A phenylalanine on a helix of the transcriptional regulator MraZ, from the Bacteroidota/Chlorobiota group, marked one end of a site that ran across several strands to a pair of glutamates. The binder was a helical miniprotein of 64 residues. All structures here were modelled, and every effect on binding was a computed judgment of the interface, not a measurement.

Target sequence: MFNSRYECKVDAKGRLALPAKIKAAIPESNGSELYLRYGDDGCLALYTEVEFKKLYNQINSLSDRDPVLRKIKRSFFDGLVTVELDNAGRFLIPKNFMAFASIEKDAYVIGLGSYVEIWSPEKYENNVVSDQAELSELMDKYLS

Starting binder sequence: ESIPEFFLRNQVEQYRTAYEQLDPNDPDDRELLRRTMRSFVRTFARFFGRKNAEKLKKALQAAQ

Here is the predicted structure of the unmutated complex.
Amino acid sequence: MFNSRYECKVDAKGRLALPAKIKAAIPESNGSELYLRYGDDGCLALYTEVEFKKLYNQINSLSDRDPVLRKIKRSFFDGLVTVELDNAGRFLIPKNFMAFASIEKDAYVIGLGSYVEIWSPEKYENNVVSDQAELSELMDKYLS
Amino acid sequence: ESIPEFFLRNQVEQYRTAYEQLDPNDPDDRELLRRTMRSFVRTFARFFGRKNAEKLKKALQAAQ
Repeated sequence: MFNSRYECKVDAKGRLALPAKIKAAIPESNGSELYLRYGDDGCLALYTEVEFKKLYNQINSLSDRDPVLRKIKRSFFDGLVTVELDNAGRFLIPKNFMAFASIEKDAYVIGLGSYVEIWSPEKYENNVVSDQAELSELMDKYLS
Repeated sequence: ESIPEFFLRNQVEQYRTAYEQLDPNDPDDRELLRRTMRSFVRTFARFFGRKNAEKLKKALQAAQ
């Protein structure tokens, strides 16, 4: 289970070191491969193999015969790359992914249970509910 | 263009980008590039089969 927010740096080559607790939460059976994609709201989403396969199966079930569904498939695969962790827990973020997420030197790494998000700090601050009373009301409304 | 052909072309471009971002004279970066190629091929085989993954492997080797 991935949780918490971590403030991270991206080096000059575009490498980001996963926080130790995020890395430790990756199942040993996964190995060193993770899946990085263009995420919702202009972030990057990072998945284990097991979690990514669930999403892939949904995308792959879309018919190749429908032009609209083909557009969806192409867009999904265009914003997808496999990344490899090194011994220090670093991986390379491709330049087009950095540009998509507006990530330069600073990034927030966010654990969201089954997957991880990587954000520019500015975008992240615009995409959270920081008022705890407001959050409590929203949770009551949607979690019934 | 089929979805596997589209993704193959995309993976070749992603590998070229990684090669440009890293330093081939740095042993750690060379090892990362080697593992990245293996990872791309393995992933492609899982999604599009071994025949398509061999096509990708050849294309990635040619891109170095």

Each trial began from the best design so far. Substituted residues always belong to the binder, and the partners they touched to the target.

The first trial combined Leu22 to Phe with Arg42 to Glu. Leu22, in the loop after the first helix, lay against Lys13 and Leu92, while Arg42, on the second helix, formed a salt bridge with Glu33. Predicted binding fell sharply, and the pair was dropped. The complex could not be modelled reliably, but a glutamate facing Glu33 would plausibly be repelled, and the ring may have crowded the loop.

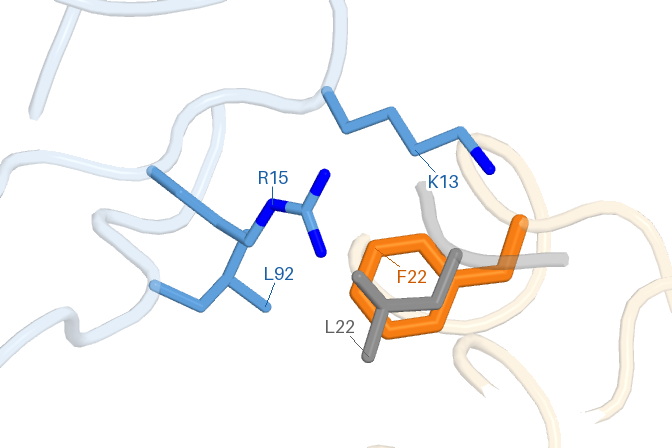
Leu22 to Phe near target Lys13, Arg15 and Leu92, with the old side chain gray, the new one orange and target residues blue. Here and below, any dashes link polar atoms that lie close in one sampled model; only those that persist from model to model count as bonds in the text.

Next came Ala18 to Val, on the first helix, where the alanine only grazed Leu92. This variant was predicted to bind better and was kept. Valine rested on both Leu92 and Pro94, probably filling a hydrophobic gap that a methyl group had left open.

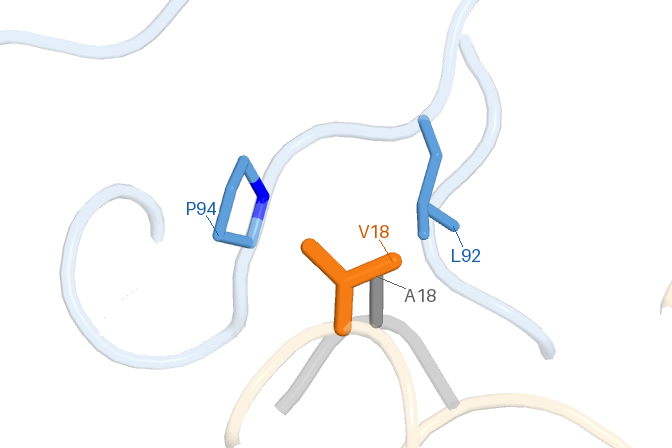
Ala18 to Val beside target Leu92 and Pro94.

The third trial paired Ser39 to Val with Phe47 to Leu, both on the second helix. Ser39 had hydrogen-bonded to Glu33 and Thr82, and Phe47 had leaned on Phe52 and Tyr56. The computed binding was tighter, and both were carried forward. Val39 packed against Glu33, Thr82 and Glu84, while Leu47 stayed on Tyr56 and Thr43 took up a hydrogen bond to Thr82. Closer packing across the strands may have helped, though neither change was tested alone.

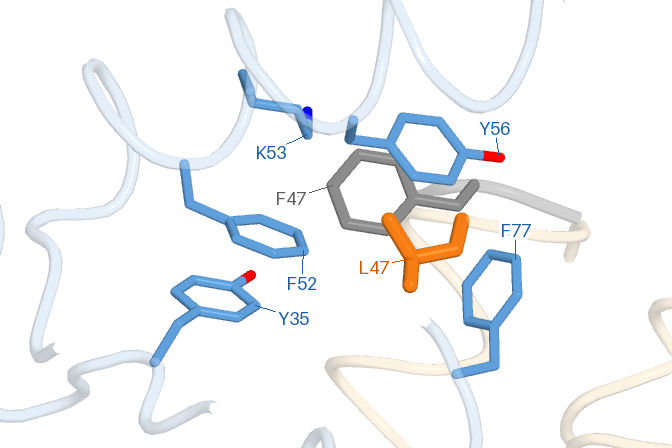
Phe47 to Leu among target Tyr35, Phe52, Tyr56 and Phe77.

Arg35 to His was then tried with Arg46 to Lys. On the second helix, Arg35 formed a salt bridge with Glu84, and Arg46 bridged to Glu33 and hydrogen-bonded to Tyr35. The pair was expected to weaken binding and was set aside. Histidine hardly reached Glu84, and lysine paired with Glu33 and Glu49 but let go of Tyr35. Either loss, or both together, could have been responsible.

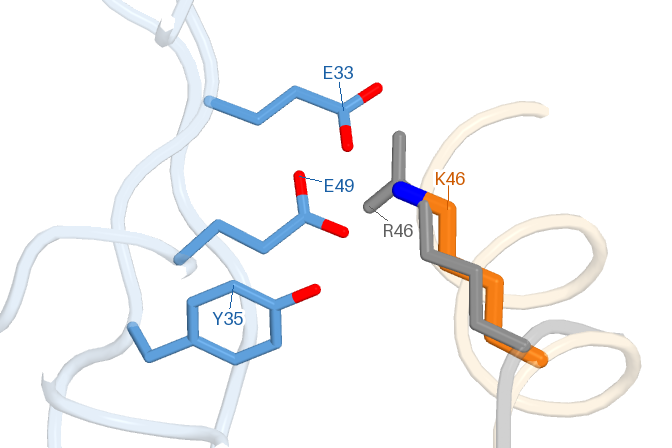
Arg46 to Lys near target Glu33, Tyr35 and Glu49.

The fifth trial was Leu47 to Tyr, replacing a residue that packed on Tyr56 and hydrogen-bonded to it through the backbone. With tyrosine, the binder seemed likely to bind much as before, so leucine stayed. The ring added packing on Tyr35 and Phe52 and a hydrogen bond to Glu49, yet these brought no evident benefit.

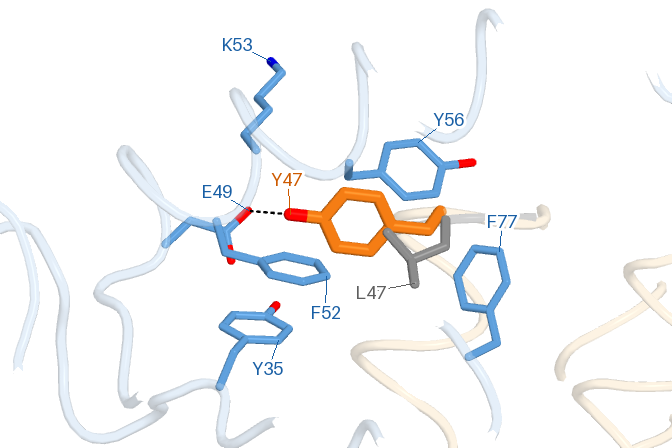
Leu47 to Tyr among target Tyr35, Glu49, Phe52 and Tyr56.

Gln11 to Trp, Val18 to Ile and Leu22 to Ile followed together. Gln11, on the first helix, brushed Leu80, Val18 sat on Leu92 and Pro94, and Leu22 touched Leu92. Predicted binding went down steeply, and all were discarded. No trustworthy arrangement emerged. Added bulk or new branching may have disrupted the fit, but the blame could not be divided.

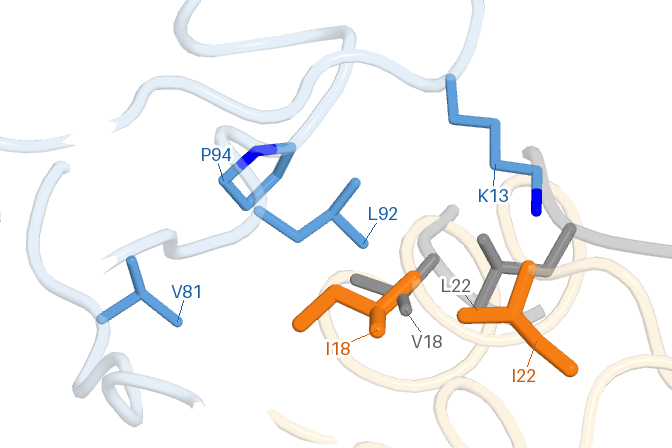
Val18 to Ile and Leu22 to Ile near target Lys13, Leu92 and Pro94.

The seventh trial made Arg35 to Gln, Val39 to Ser and Thr43 to Gly, altering the bridge to Glu84, the valine's packing on the strands and the threonine's hydrogen bond to Thr82. The variant bound worse in the prediction and was not kept. Gln35 and Gly43 made only glancing contacts, and Ser39 hydrogen-bonded to Thr82 in place of packing. Thinning so much of one helical face at once may have loosened it.

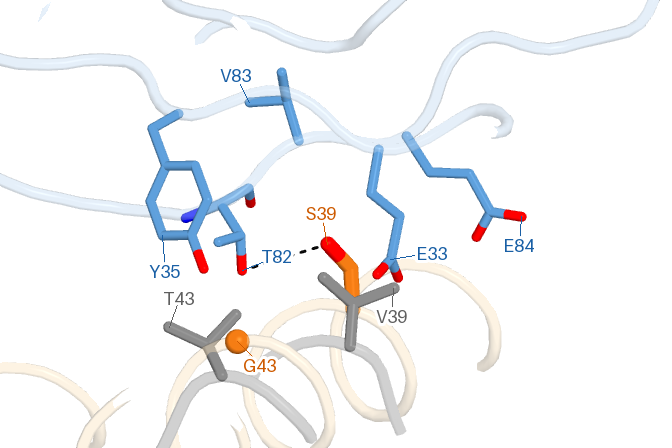
Val39 to Ser and Thr43 to Gly over target Glu33, Tyr35, Thr82 and Glu84.

Arg42 to Lys came with Phe48 to Trp. Arg42 was paired with Glu33, and Phe48, further along the second helix, lay on Phe77. The modelled binding was looser, so neither was retained. Both new residues held the same partners, but the binder's Ile3 lost Lys73 and Phe77, hinting that the larger indole had nudged the first helix.

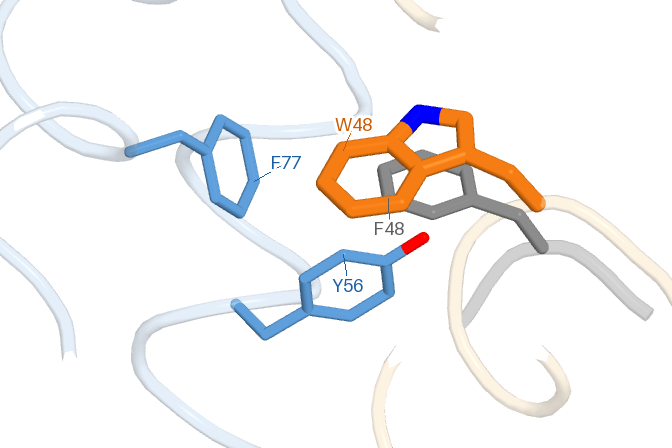
Phe48 to Trp beside target Tyr56 and Phe77.

The ninth trial joined Tyr15 to Ala and Thr17 to Ile on the first helix. Tyr15 had no lasting contact with the target, and Thr17 only skimmed Lys95 and Asn96. The substitutions were expected to improve binding, and both were adopted. Ile17 settled against Asn96, while Ala15 remained out of contact. The extra packing may have helped, as might alanine's preference for helices.

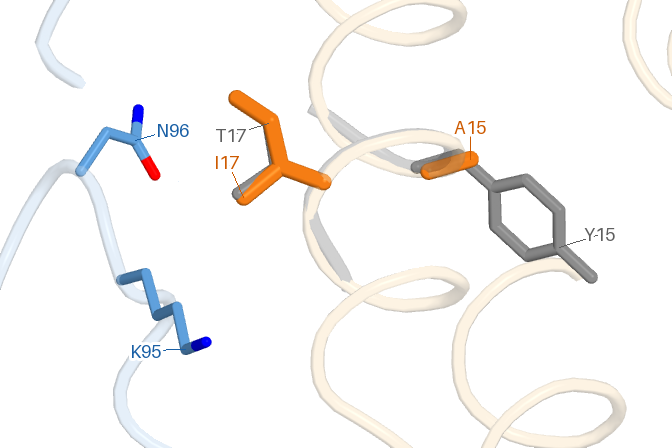
Thr17 to Ile and Tyr15 to Ala, with target Lys95 and Asn96.

Asn10 to Val and Gln14 to Asn lay on the same helix. Asn10 hydrogen-bonded to Asp78, while Gln14 packed on Val81 and Pro94 and hydrogen-bonded to Asn96. The binder was predicted to hold on just as before, and the pair was not taken up. Val10 packed on Asp78, and Asn14 kept only the link to Asn96. New contacts from the binder's Phe6 to Phe77 and Ile17 to Lys95 perhaps offset the losses.

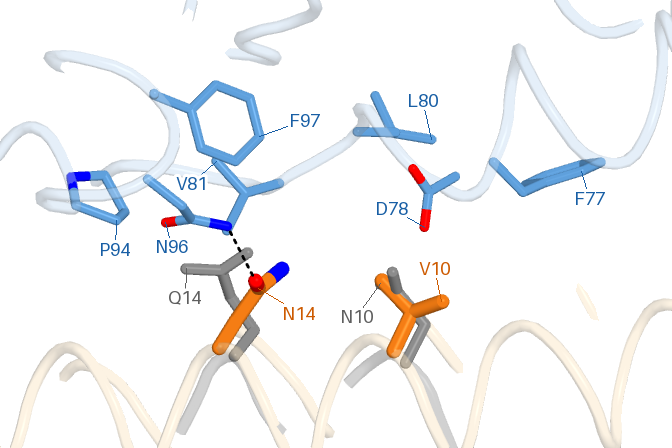
Gln14 to Asn and Asn10 to Val near target Asp78, Val81, Pro94 and Asn96.

Glu54 to Arg changed a third-helix residue with no steady partner on the target. Computed binding stayed put, and glutamate remained. Arginine found no partner either, which probably explains why reversing the charge mattered so little.

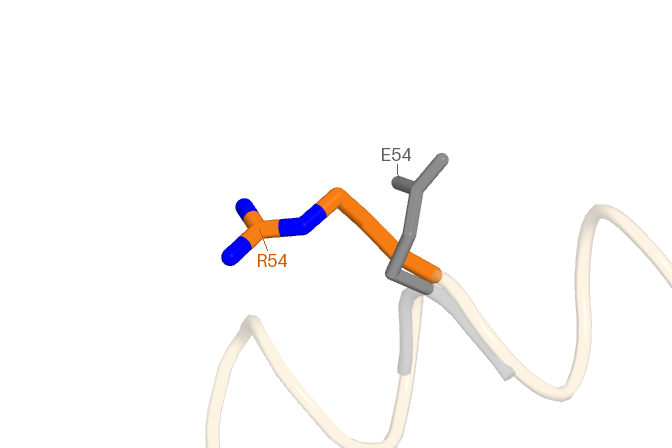
Glu54 to Arg, with no target residue close enough to be drawn.

The twelfth trial combined Asn10 to Val and Gln14 to Asn with Thr43 to Gly. The old residues hydrogen-bonded to Asp78, Asn96 and Thr82, respectively. This variant was predicted to bind better and became the best design so far. Val10 and Asn14 behaved as in the tenth trial, so the glycine made the difference, at least in their company. It scarcely touched Tyr35 and Thr82, but Val39 now reached Val83, suggesting that the helix sat closer to the strands. The seventh trial, which also had this glycine, had lacked that valine.

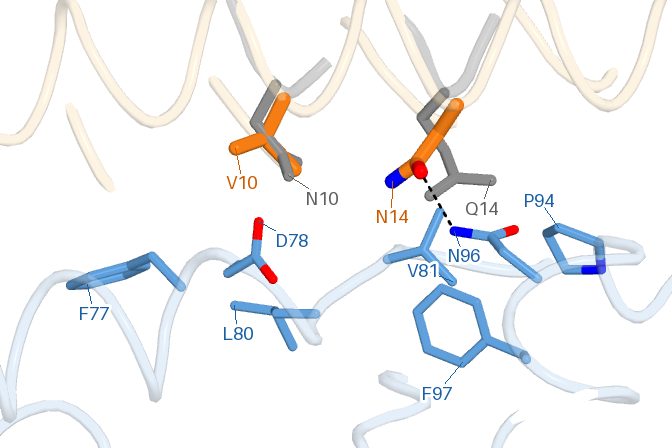
Gln14 to Asn and Asn10 to Val beside target Asp78, Val81, Pro94 and Asn96.

Arg35 to His was then tested alone, again replacing the salt bridge to Glu84. The predicted grip was about the same, and arginine stayed. Histidine hydrogen-bonded to Glu84, and the binder's Arg42 formed a bridge to that glutamate, which may have compensated.

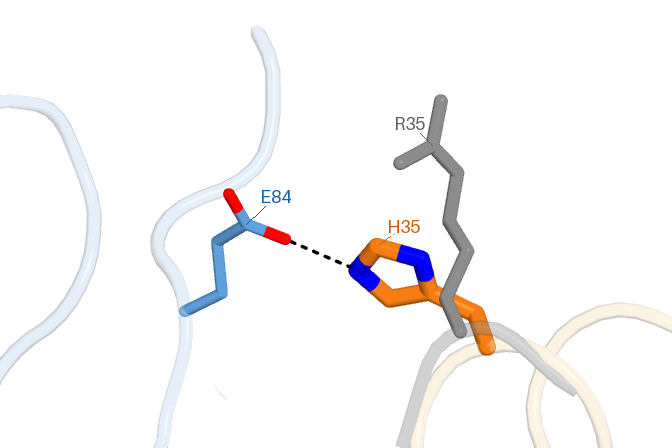
Arg35 to His beside target Glu84.

Phe6 to Tyr altered a first-helix ring lying on Arg74, Phe77 and Asp78. It was expected to leave binding as it was and was not adopted. Tyrosine gained a hydrogen bond to Asp78 but lost Phe77, apparently an even trade.

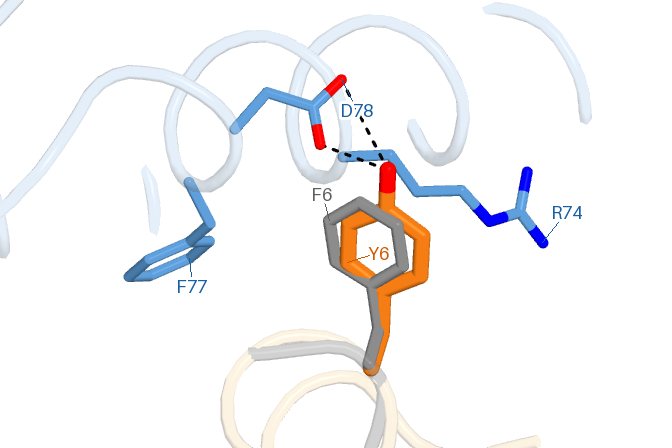
Phe6 to Tyr among target Arg74, Phe77 and Asp78.

The fifteenth trial brought together Phe6 to Tyr, Gln21 to Ile and Phe48 to Tyr. Both phenylalanines touched Phe77, and Gln21, on the first helix, hydrogen-bonded to the backbone of Lys13, Ile93 and Lys95. With these, the binder looked likely to bind far less avidly, and they were rejected. The model gave no dependable complex. Since Tyr6 alone had been tolerated, suspicion fell on the other changes, particularly isoleucine, whose side chain cannot make those hydrogen bonds.

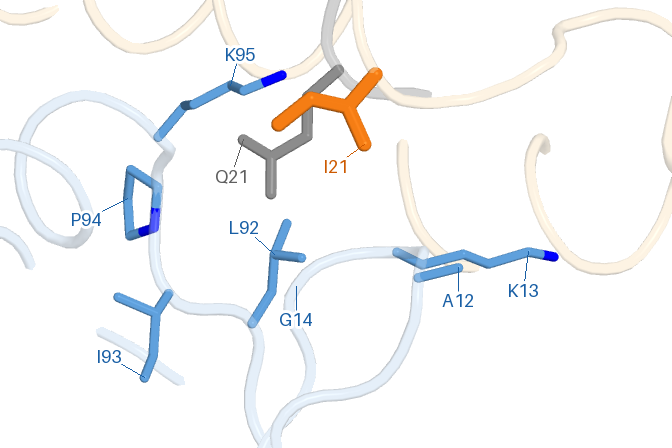
Gln21 to Ile near target Lys13, Ile93, Pro94 and Lys95.

Arg42 to Val and Arg46 to Tyr replaced the arginines bridging to Glu33, the second of which also bonded to Tyr35. Predicted binding held level, and the arginines were retained. Val42 packed on Glu33, Tyr46 lay against Glu49 and Lys53, and the binder's Arg38 paired with Glu84. These contacts seemingly made up for the lost bridges.

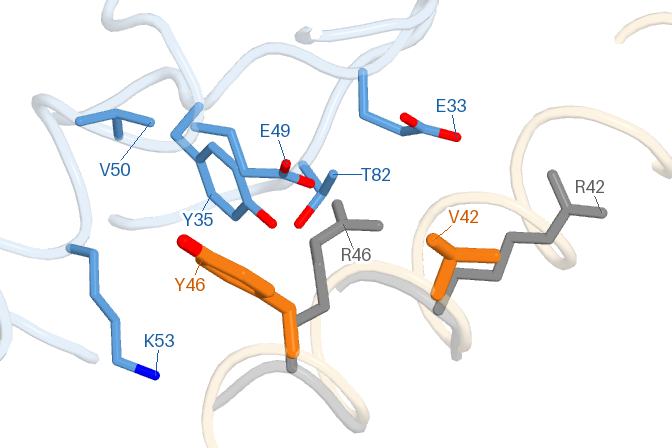
Arg46 to Tyr and Arg42 to Val near target Glu33, Tyr35, Glu49 and Lys53.

The best design overall came from the twelfth trial, carrying Val10, Asn14, Ala15, Ile17, Val18, Val39, Gly43 and Leu47. It was predicted to bind far better than the start, with a confidently modelled interface.

Final binder sequence: ESIPEFFLRVQVENARIVYEQLDPNDPDDRELLRRTMRVFVRGFARLFGRKNAEKLKKALQAAQ

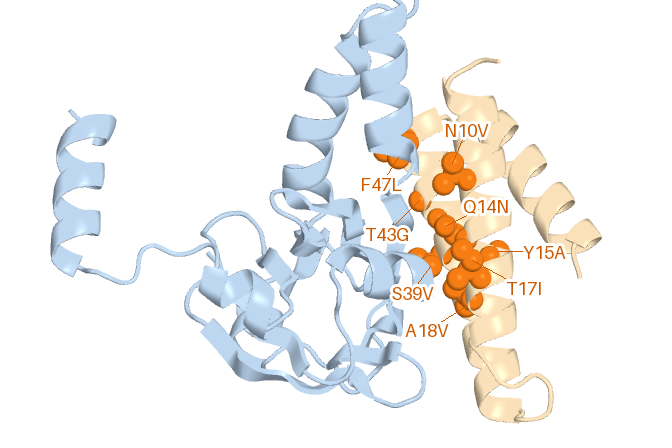
The final complex, with the target pale blue, the binder pale orange and side chains that differ from the start as orange spheres.

For this target, the predictions favored compact hydrophobic side chains on the binder: Val18 on Leu92 and Pro94 and, with less certain individual credit, Ile17 by Lys95 and Asn96 and Val39 across the strands. Alongside Val10, Asn14 and Val39, they preferred glycine to threonine at position 43. The binder's Ile3, Phe6, Phe7 and Phe48 surrounded the target's Phe77, and leucine at position 47 sufficed against Tyr56. Gln21, with its hydrogen bonds to the target backbone, looked worth preserving.

Arginines at binder positions 35, 42 and 46 suited the target's Glu84 and Glu33, although their salt bridges appeared replaceable when other contacts compensated. The predictions argued against combinations that put an acid opposite Glu33, replaced Leu22 or Gln21, or enlarged positions 11 or 48, though none of these changes was tested alone.